The target is the outer membrane protein assembly factor BamE, from Pseudomonadota.

Target sequence: MRRMLALVLLGSLAACAGYRGGGLTPGQATLEQVLATMGPPATQWSDPDGSRRLAYPRGPMGVATFMVDIAPDGRLVRIEDVMVMSTFAKITAGMNTEEVLRVLGPPVAGWTSHYSLRDELVWGWRYCDDWNQLARFFVLFDASRRTVRSTMSLRESQAGYLNDDGGSNWCSR

Starting binder: DDDKDKLVEELLEIFDKFLEKFKRGELNMTKDELIKLLTAITRKRAAKRKKLSGKTKKDIYFFMRAYIRKYLR

Computed backbone of the complex, before any changes:
Amino acid sequence: MRRMLALVLLGSLAACAGYRGGGLTPGQATLEQVLATMGPPATQWSDPDGSRRLAYPRGPMGVATFMVDIAPDGRLVRIEDVMVMSTFAKITAGMNTEEVLRVLGPPVAGWTSHYSLRDELVWGWRYCDDWNQLARFFVLFDASRRTVRSTMSLRESQAGYLNDDGGSNWCSR
Amino acid sequence: DDDKDKLVEELLEIFDKFLEKFKRGELNMTKDELIKLLTAITRKRAAKRKKLSGKTKKDIYFFMRAYIRKYLR
């Protein structure tokens, strides 16, 4: 009984450490150490100056997406959770899908939809708002042009559909 | 999935009709009554979609509710 509890606790701690890149010091950590700690990124970008950006989406089971910036010399510049309201404010009409991906990382696959009658592509992310409440952020694109039309957000408690799956605990972790 | 997308497109067509009429003053109802009506329509239409998981229906609720909030902002 105690051995099973210890295994569960150890597994949870290991997942948390790799989850946000614990132990990686900006200016000192290398790209190789980032990959060893956080695993392969879901997607990445290589810039002409030799810098790189790596995306680590943790949603919808988690409420974070960690974006990792690597300097041209291969050193870690920063790790940032971009699933925050100040980042969402950067998404403006006319941005293309590639620009949104670079800012927010990949959307939740199950919340990606194409509404052909409206010529509209919708991407969604889950996050904790500034009051530590579960919320969803949506970007609506002109599907043909692949440019942002608008954004919308909603706290999950305001949907009129109460949490019955334990999702209310995600932001208090 | 194709069933999810079809349900949302049906709901958006219904929602756009009601929301436009409300904006033009052509509905005899309050904002709160309209929200309740559109929420009930969403629940009723989603319940008919037996192939969709409960999780998918919940996600549709969040999207449709966010749409109402944005439109009536």

Every structure and every conclusion about binding here is computed, not measured.

We begin with threonine in place of Val8, in the binder's first helix. In simulations of the complex, this variant is predicted to bind far more favorably than the starting design. The start has no dependable placement on the target; now the binder settles, with Thr8 against the target's Tyr115. Threonine is about valine's size but more polar, though that contact hardly explains so large an effect. This variant becomes our reference, the design to beat.

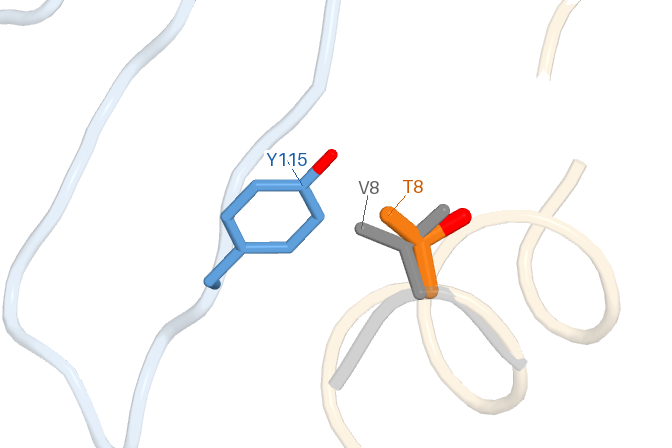
Threonine in place of Val8 beside the target's Tyr115, with the old side chain gray, the new one orange and target residues blue. In every panel, a dashed line is a polar contact in that particular model; the discussion ignores those that don't recur across predictions.

Given serine in place of Lys4, methionine in place of Glu9, glutamine in place of Glu13 and glutamate in place of Thr39, the next variant is expected to fall far short of the reference. The model can no longer place it reliably. In the reference, Lys4 hydrogen-bonds to the target's Thr112 and Ser113, Glu9 lies along its Tyr115, Leu117 and Arg118, and Glu13 forms a salt bridge with that arginine. Any of these losses could matter.

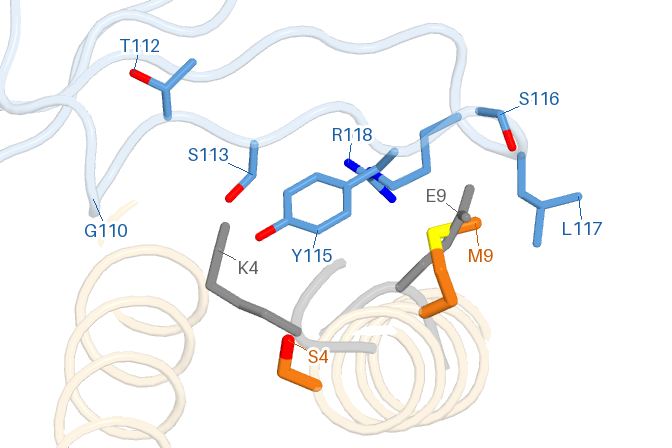
Methionine in place of Glu9 and serine in place of Lys4, with target residues including Ser113, Tyr115 and Arg118.

Per the model, lysine in place of Asp5 probably lowers affinity sharply. Asp5 hydrogen-bonds to the target's Ser113 and the backbone of its His114, and with lysine no convincing complex emerges. This particular pose seems to depend on the short, acidic side chain.

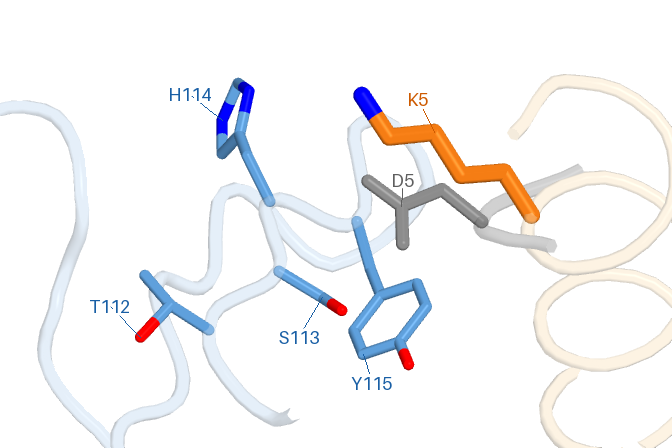
Lysine in place of Asp5, near the target's Ser113, His114 and Tyr115.

A binder with isoleucine in place of Arg65 and histidine in place of Lys70 is a stronger predicted hit than the reference. Both changes sit in the third helix. Ile65 keeps the arginine's contact with the target's Leu154, a natural hydrophobic partner. His70 stays against the target's Met152, but hydrogen-bonds to its Ser150 instead of the Thr151 backbone. The whole binder shifts, and Asp5 leaves the target's Ser113. We cannot divide the credit, and both changes enter the reference.

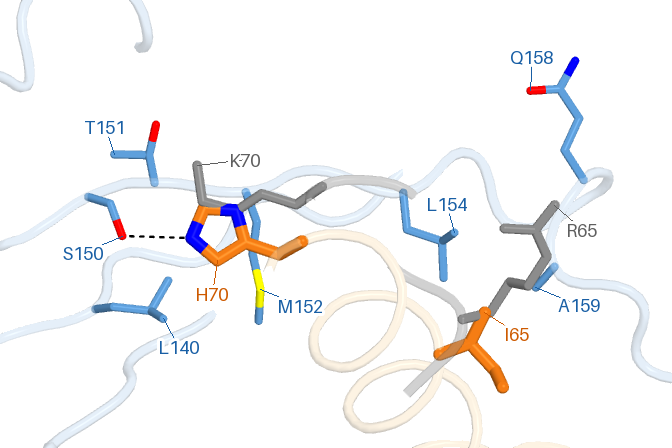
Histidine in place of Lys70 and isoleucine in place of Arg65, with the target's Ser150, Met152 and Leu154.

Here isoleucine in place of Lys4, leucine in place of Glu20, glycine in place of Asp59 and tyrosine in place of Arg69 lower predicted binding steeply. No reliable pose remains. Asp59 had hydrogen-bonded to the target's Trp111 and paired with its Arg136; glycine can do neither, and tends to destabilize helices. But Lys4 and Arg69 also had hydrogen bonds to the target's backbone, so the cause is uncertain.

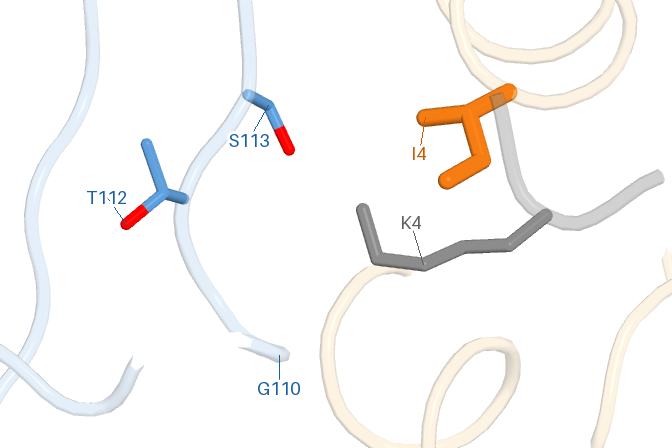
Isoleucine in place of Lys4, near the target's Gly110, Thr112 and Ser113.

Now the binder takes lysine in place of Glu9, threonine in place of Glu20, serine in place of Asp59 and histidine in place of Phe62. Its modelled grip loosens greatly. Lys9 gives up the glutamate's contact with the target's Tyr115. Ser59 hydrogen-bonds to the target's Trp111 and Arg136, but without a charge it cannot form the salt bridge. His62 loses the target's Tyr161 and brings a polar ring against its Leu154 and Ala159, which may also cost something.

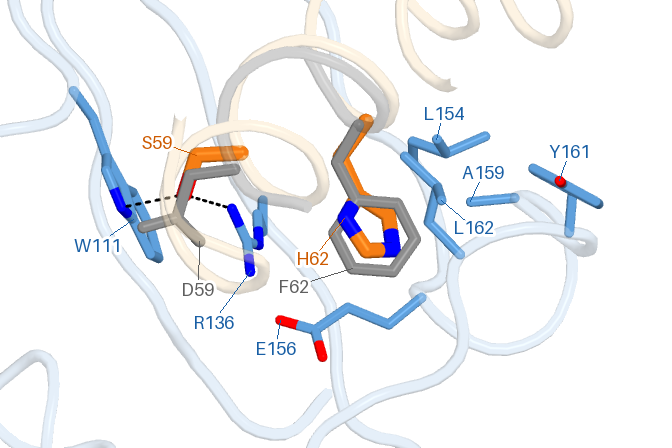
Histidine in place of Phe62 and serine in place of Asp59, with the target's Trp111, Arg136, Leu154 and Tyr161.

With aspartate in place of Glu9, valine in place of Ala66, tyrosine in place of Arg69 and glutamate in place of Tyr71, the simulated complex is far less favorable than the reference. Asp9 and Val66 actually reach more of the target, and Tyr69 trades a bond to the target's Gln158 backbone for contact with its Leu154. Glu71, however, loses the tyrosine's hold on the target's Glu120 and Leu140. Putting a negative charge near a glutamate is one plausible penalty.

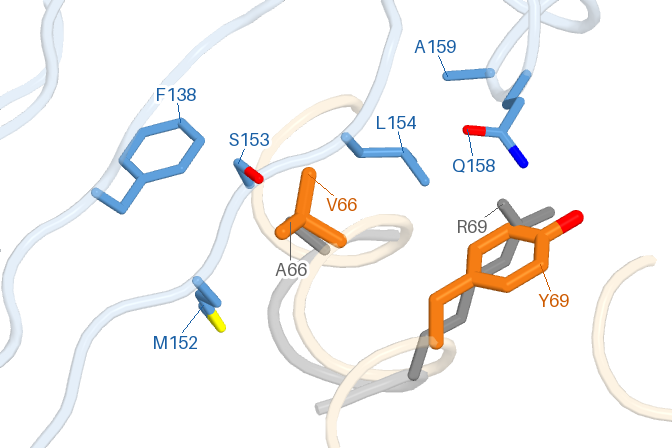
Valine in place of Ala66 and tyrosine in place of Arg69, with the target's Phe138, Met152, Leu154 and Gln158.

Given lysine in place of Glu13 and tyrosine in place of Asp16, we expect the variant to fall short of the reference. Both new side chains rest on the target's Leu117, and Tyr16 also meets its Arg118. But the salt bridge from Asp16 to that arginine is gone, and the pair of changes makes the helix more positive beside it, which may outweigh the new packing.

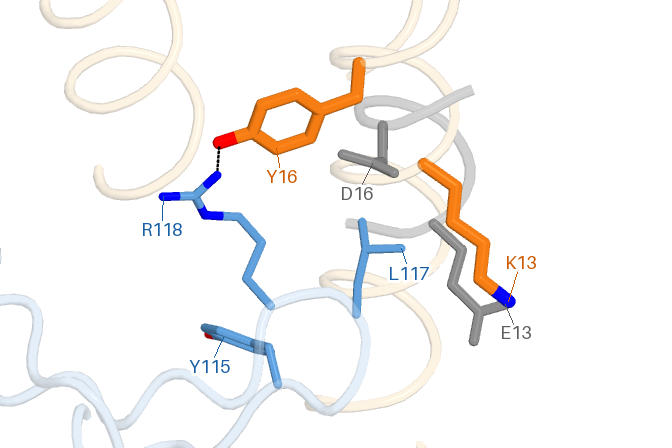
Tyrosine in place of Asp16 and lysine in place of Glu13, with the target's Tyr115, Leu117 and Arg118.

Isoleucine in place of Phe63, together with phenylalanine in place of His70, probably cuts affinity heavily, according to the model. Phe63 spans the target's Ser113, Val122, Phe138 and Met152, while the smaller isoleucine reaches only Phe138. Phe70 still lies against the target's Ser150 but cannot hydrogen-bond to it. Each change seems to give up something useful on the target's strands.

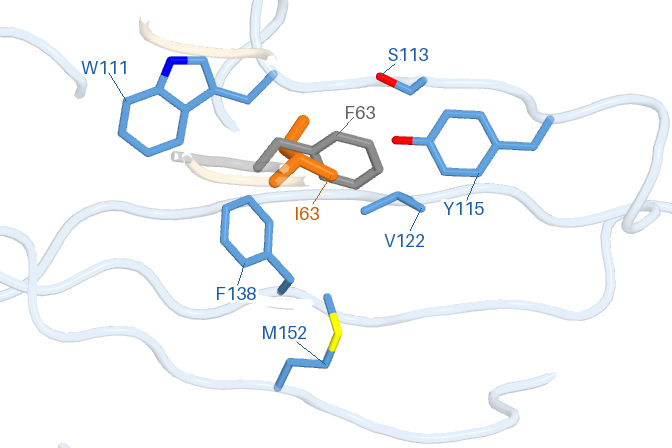
Isoleucine in place of Phe63, with the target's Ser113, Val122, Phe138 and Met152.

A binder with tryptophan in place of Phe62 comes out as a much weaker predicted hit. The larger ring gains a hydrogen bond to the backbone of the target's Glu156 but loses its Leu154, and contacts shift as far away as the binder's first helix. Since this is the only change, we can infer that the site accommodates so much bulk poorly.

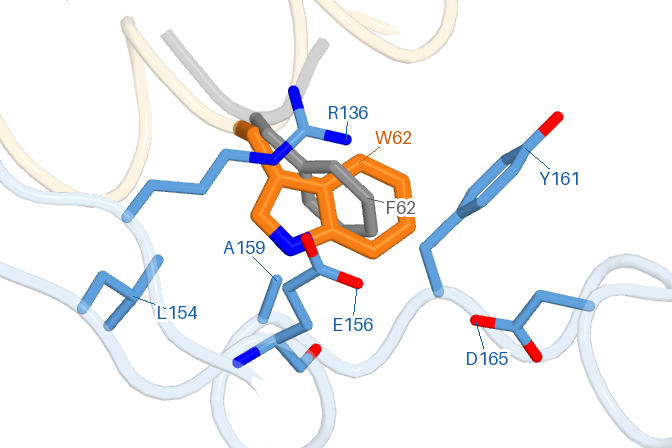
Tryptophan in place of Phe62, with the target's Arg136, Leu154, Glu156 and Tyr161.

Here we have asparagine in place of Glu9, methionine in place of Leu12, valine in place of Asp16 and tyrosine in place of Phe63, and computed binding drops a long way. Asn9, Met12 and Val16 all stay on the target's Tyr115, but valine forfeits the salt bridge to its Arg118. Tyr63 loses the target's Ser113 and carries a hydroxyl into the greasy patch formed by its Val122, Phe138 and Met152. Either might contribute.

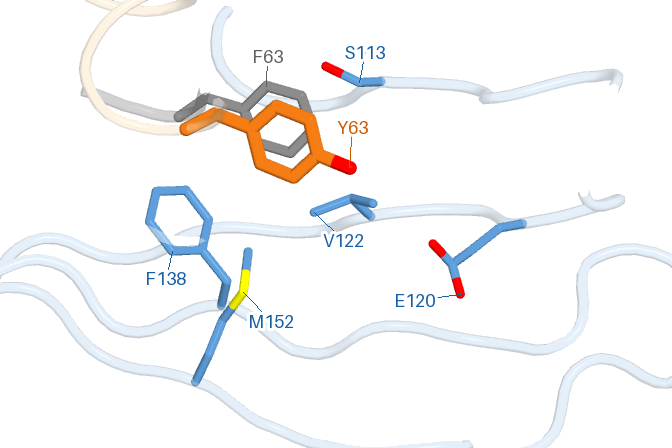
Tyrosine in place of Phe63, with the target's Val122, Phe138 and Met152.

The binder is next altered by isoleucine in place of Leu19 and glutamine in place of Arg69. Its predicted hold becomes much looser. Leu19 only grazed the target's Arg118, and Ile19 makes no lasting contact. Gln69 drops the arginine's bond to the target's Gln158 backbone and just brushes its Leu154. These modest losses do not readily explain so large a fall.

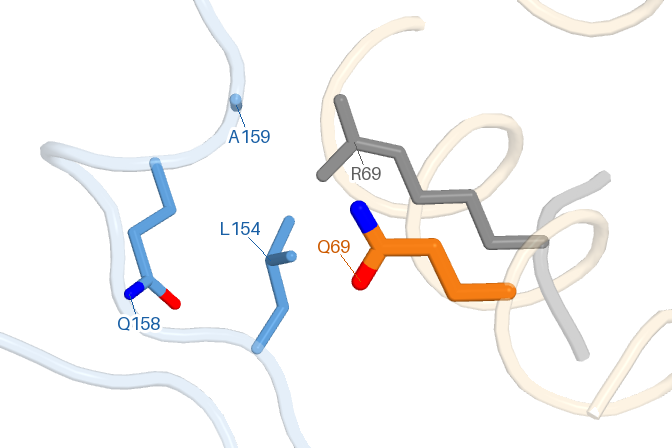
Glutamine in place of Arg69, near the target's Leu154, Gln158 and Ala159.

In simulations, the variant with asparagine in place of Arg43 is predicted to bind less favorably than the reference. From the second helix, Arg43 reaches a target loop, hydrogen-bonding to the Gly160 backbone and lying against Leu162. Asparagine loses both, presumably because it is too short to cross the gap.

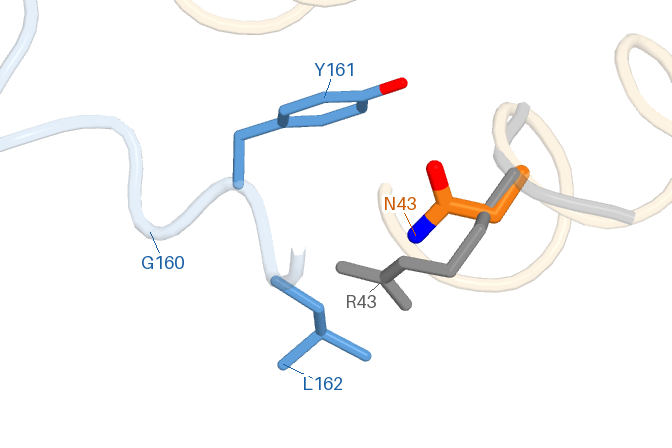
Asparagine in place of Arg43, with the target's Gly160, Tyr161 and Leu162.

Given phenylalanine in place of both Tyr67 and Tyr71, the variant is expected to trail the reference badly. Only the hydroxyls are removed, but both tyrosines hydrogen-bond to the target's Glu120. Without those bonds, both rings also leave the target's Leu140, and Phe67 retains only its Met152. Having at least one hydroxyl here may help seat this end of the helix.

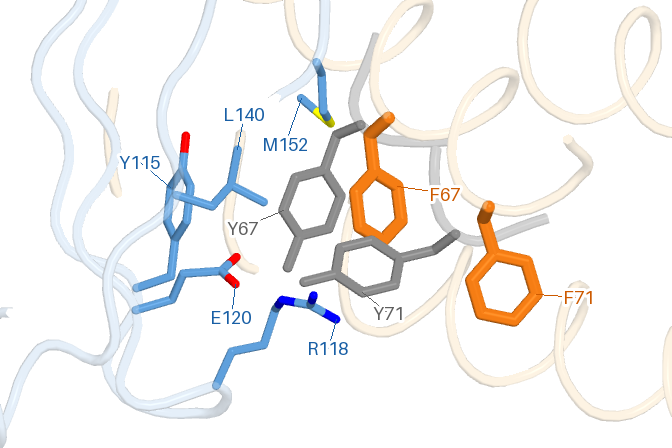
Phenylalanine in place of Tyr67 and Tyr71, with the target's Glu120, Leu140 and Met152.

Per the model, lysine in place of Asp5, tyrosine in place of Asp16, phenylalanine in place of Lys58 and valine in place of Phe62 probably boost affinity. Lys58 touched only the target's Tyr161, whereas Phe58 spreads across its Arg136, Glu156, Ala159, Gly160 and Leu162. Val62 keeps the target's Leu154 and adds its Phe138, and being small, it may leave room for the new ring one helical turn away.

We have met the other changes before, in variants that scored poorly. But since the pose shifted, Asp5 has had no stable contact to lose, and Lys5 now reaches the target's His114 backbone and Tyr115. Tyr16, this time with Glu13 retained, hydrogen-bonds to the target's Arg118 as well as lying against it. Context evidently matters, though no change can be credited alone. All four enter the reference.

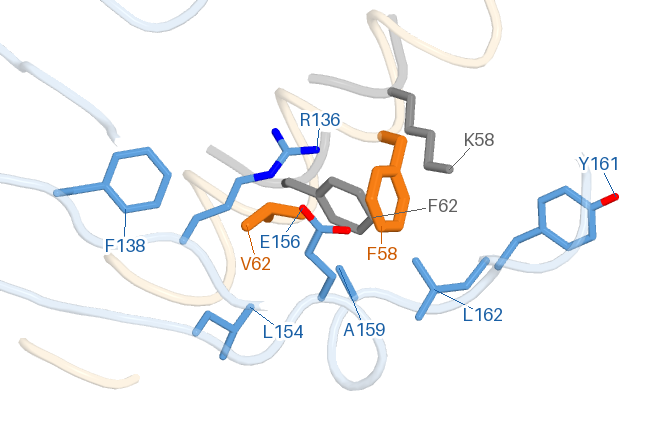
Valine in place of Phe62 and phenylalanine in place of Lys58, with the target's Arg136, Phe138, Leu154, Ala159 and Leu162.

A binder with asparagine in place of Glu13 and lysine in place of Tyr16 is predicted to be a far weaker hit than this new reference. It finds no trustworthy pose. Both original residues rest on the target's Leu117, and Tyr16 also holds its Arg118. Once again, removing an acid and adding a lysine beside that arginine may invite repulsion.

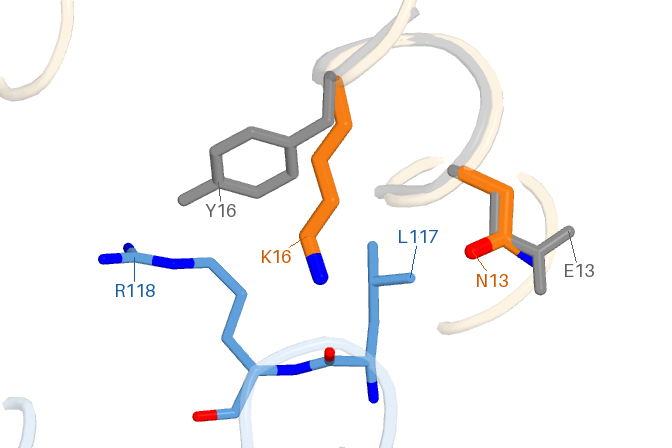
Lysine in place of Tyr16 and asparagine in place of Glu13, laid onto the reference's pose beside the target's Leu117 and Arg118.

Here tryptophan in place of Tyr67 lowers modelled binding. Like phenylalanine before it, tryptophan keeps the target's Met152 but loses its Leu140 and the hydrogen bond to its Glu120. An aromatic ring alone seems insufficient without the well-placed hydroxyl.

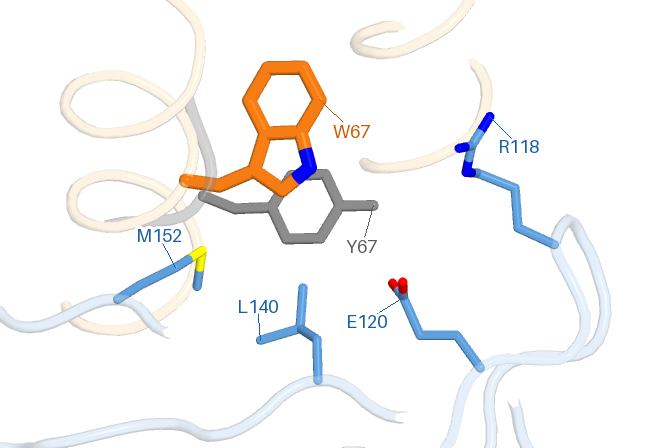
Tryptophan in place of Tyr67, with the target's Glu120, Leu140 and Met152.

The binder now receives arginine in place of Lys31, lysine in place of Arg43, leucine in place of Arg69 and phenylalanine in place of Tyr71. Its predicted grip stays about the same. Position 31 makes no lasting contact either way. Lys43 loses the arginine's bond, now to the target's Ala159 backbone, and Leu69 only skims its Leu154 and Gln158. Phe71 gives up a bond to the target's Ser150 but keeps its Leu140, perhaps because Tyr67 is still there to hold the helix. We keep the reference.

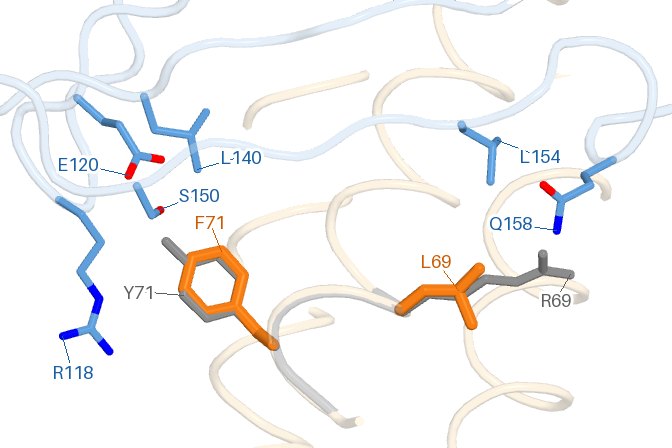
Phenylalanine in place of Tyr71 and leucine in place of Arg69, with the target's Leu140, Ser150, Leu154 and Gln158.

The best design overall therefore carries Lys5, Thr8, Tyr16, Phe58, Val62, Ile65 and His70. Its interface is modelled with confidence, and it is predicted to bind far better than the start.

Final binder: DDDKKKLTEELLEIFYKFLEKFKRGELNMTKDELIKLLTAITRKRAAKRKKLSGKTKFDIYVFMIAYIRHYLR

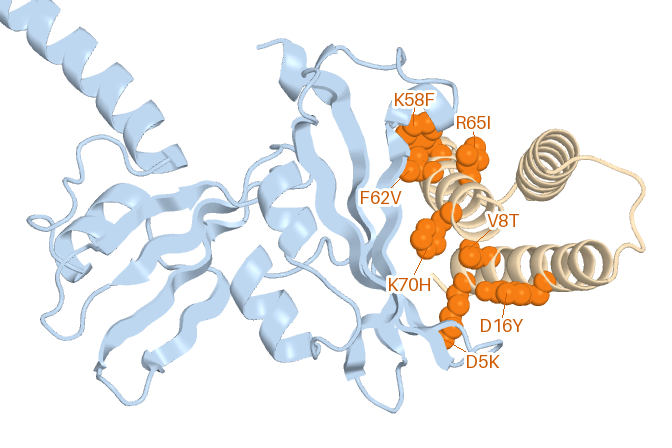
The whole final complex, with the target pale blue, the binder pale orange and the side chains that differ from the start as orange spheres.

So what does this target want? The predictions favor a third helix that lays hydrophobic side chains across the target's Val122, Phe138, Met152 and Leu154: phenylalanine at binder position 63, alanine at 66, isoleucine at 65, and a small valine at 62 paired with phenylalanine at 58. Around these they favor polar partners: the binder's Asp59 for the target's Trp111 and Arg136, Tyr67 for its Glu120, His70 for its Ser150, and a long basic residue at 43 for the backbone near its Gly160.

On the first helix, they favor the binder's Lys5, Thr8, Glu9 and Leu12 around the target's Tyr115, with Glu13 and Tyr16 toward its Leu117 and Arg118. Much of this rests on changes made together. The clearest warnings, from single changes, are against tryptophan at 62 or 67 and a short side chain at 43. More tentatively, the predictions argue against lysines facing the target's Arg118, losing the acid at 59, and removing both hydroxyls at 67 and 71.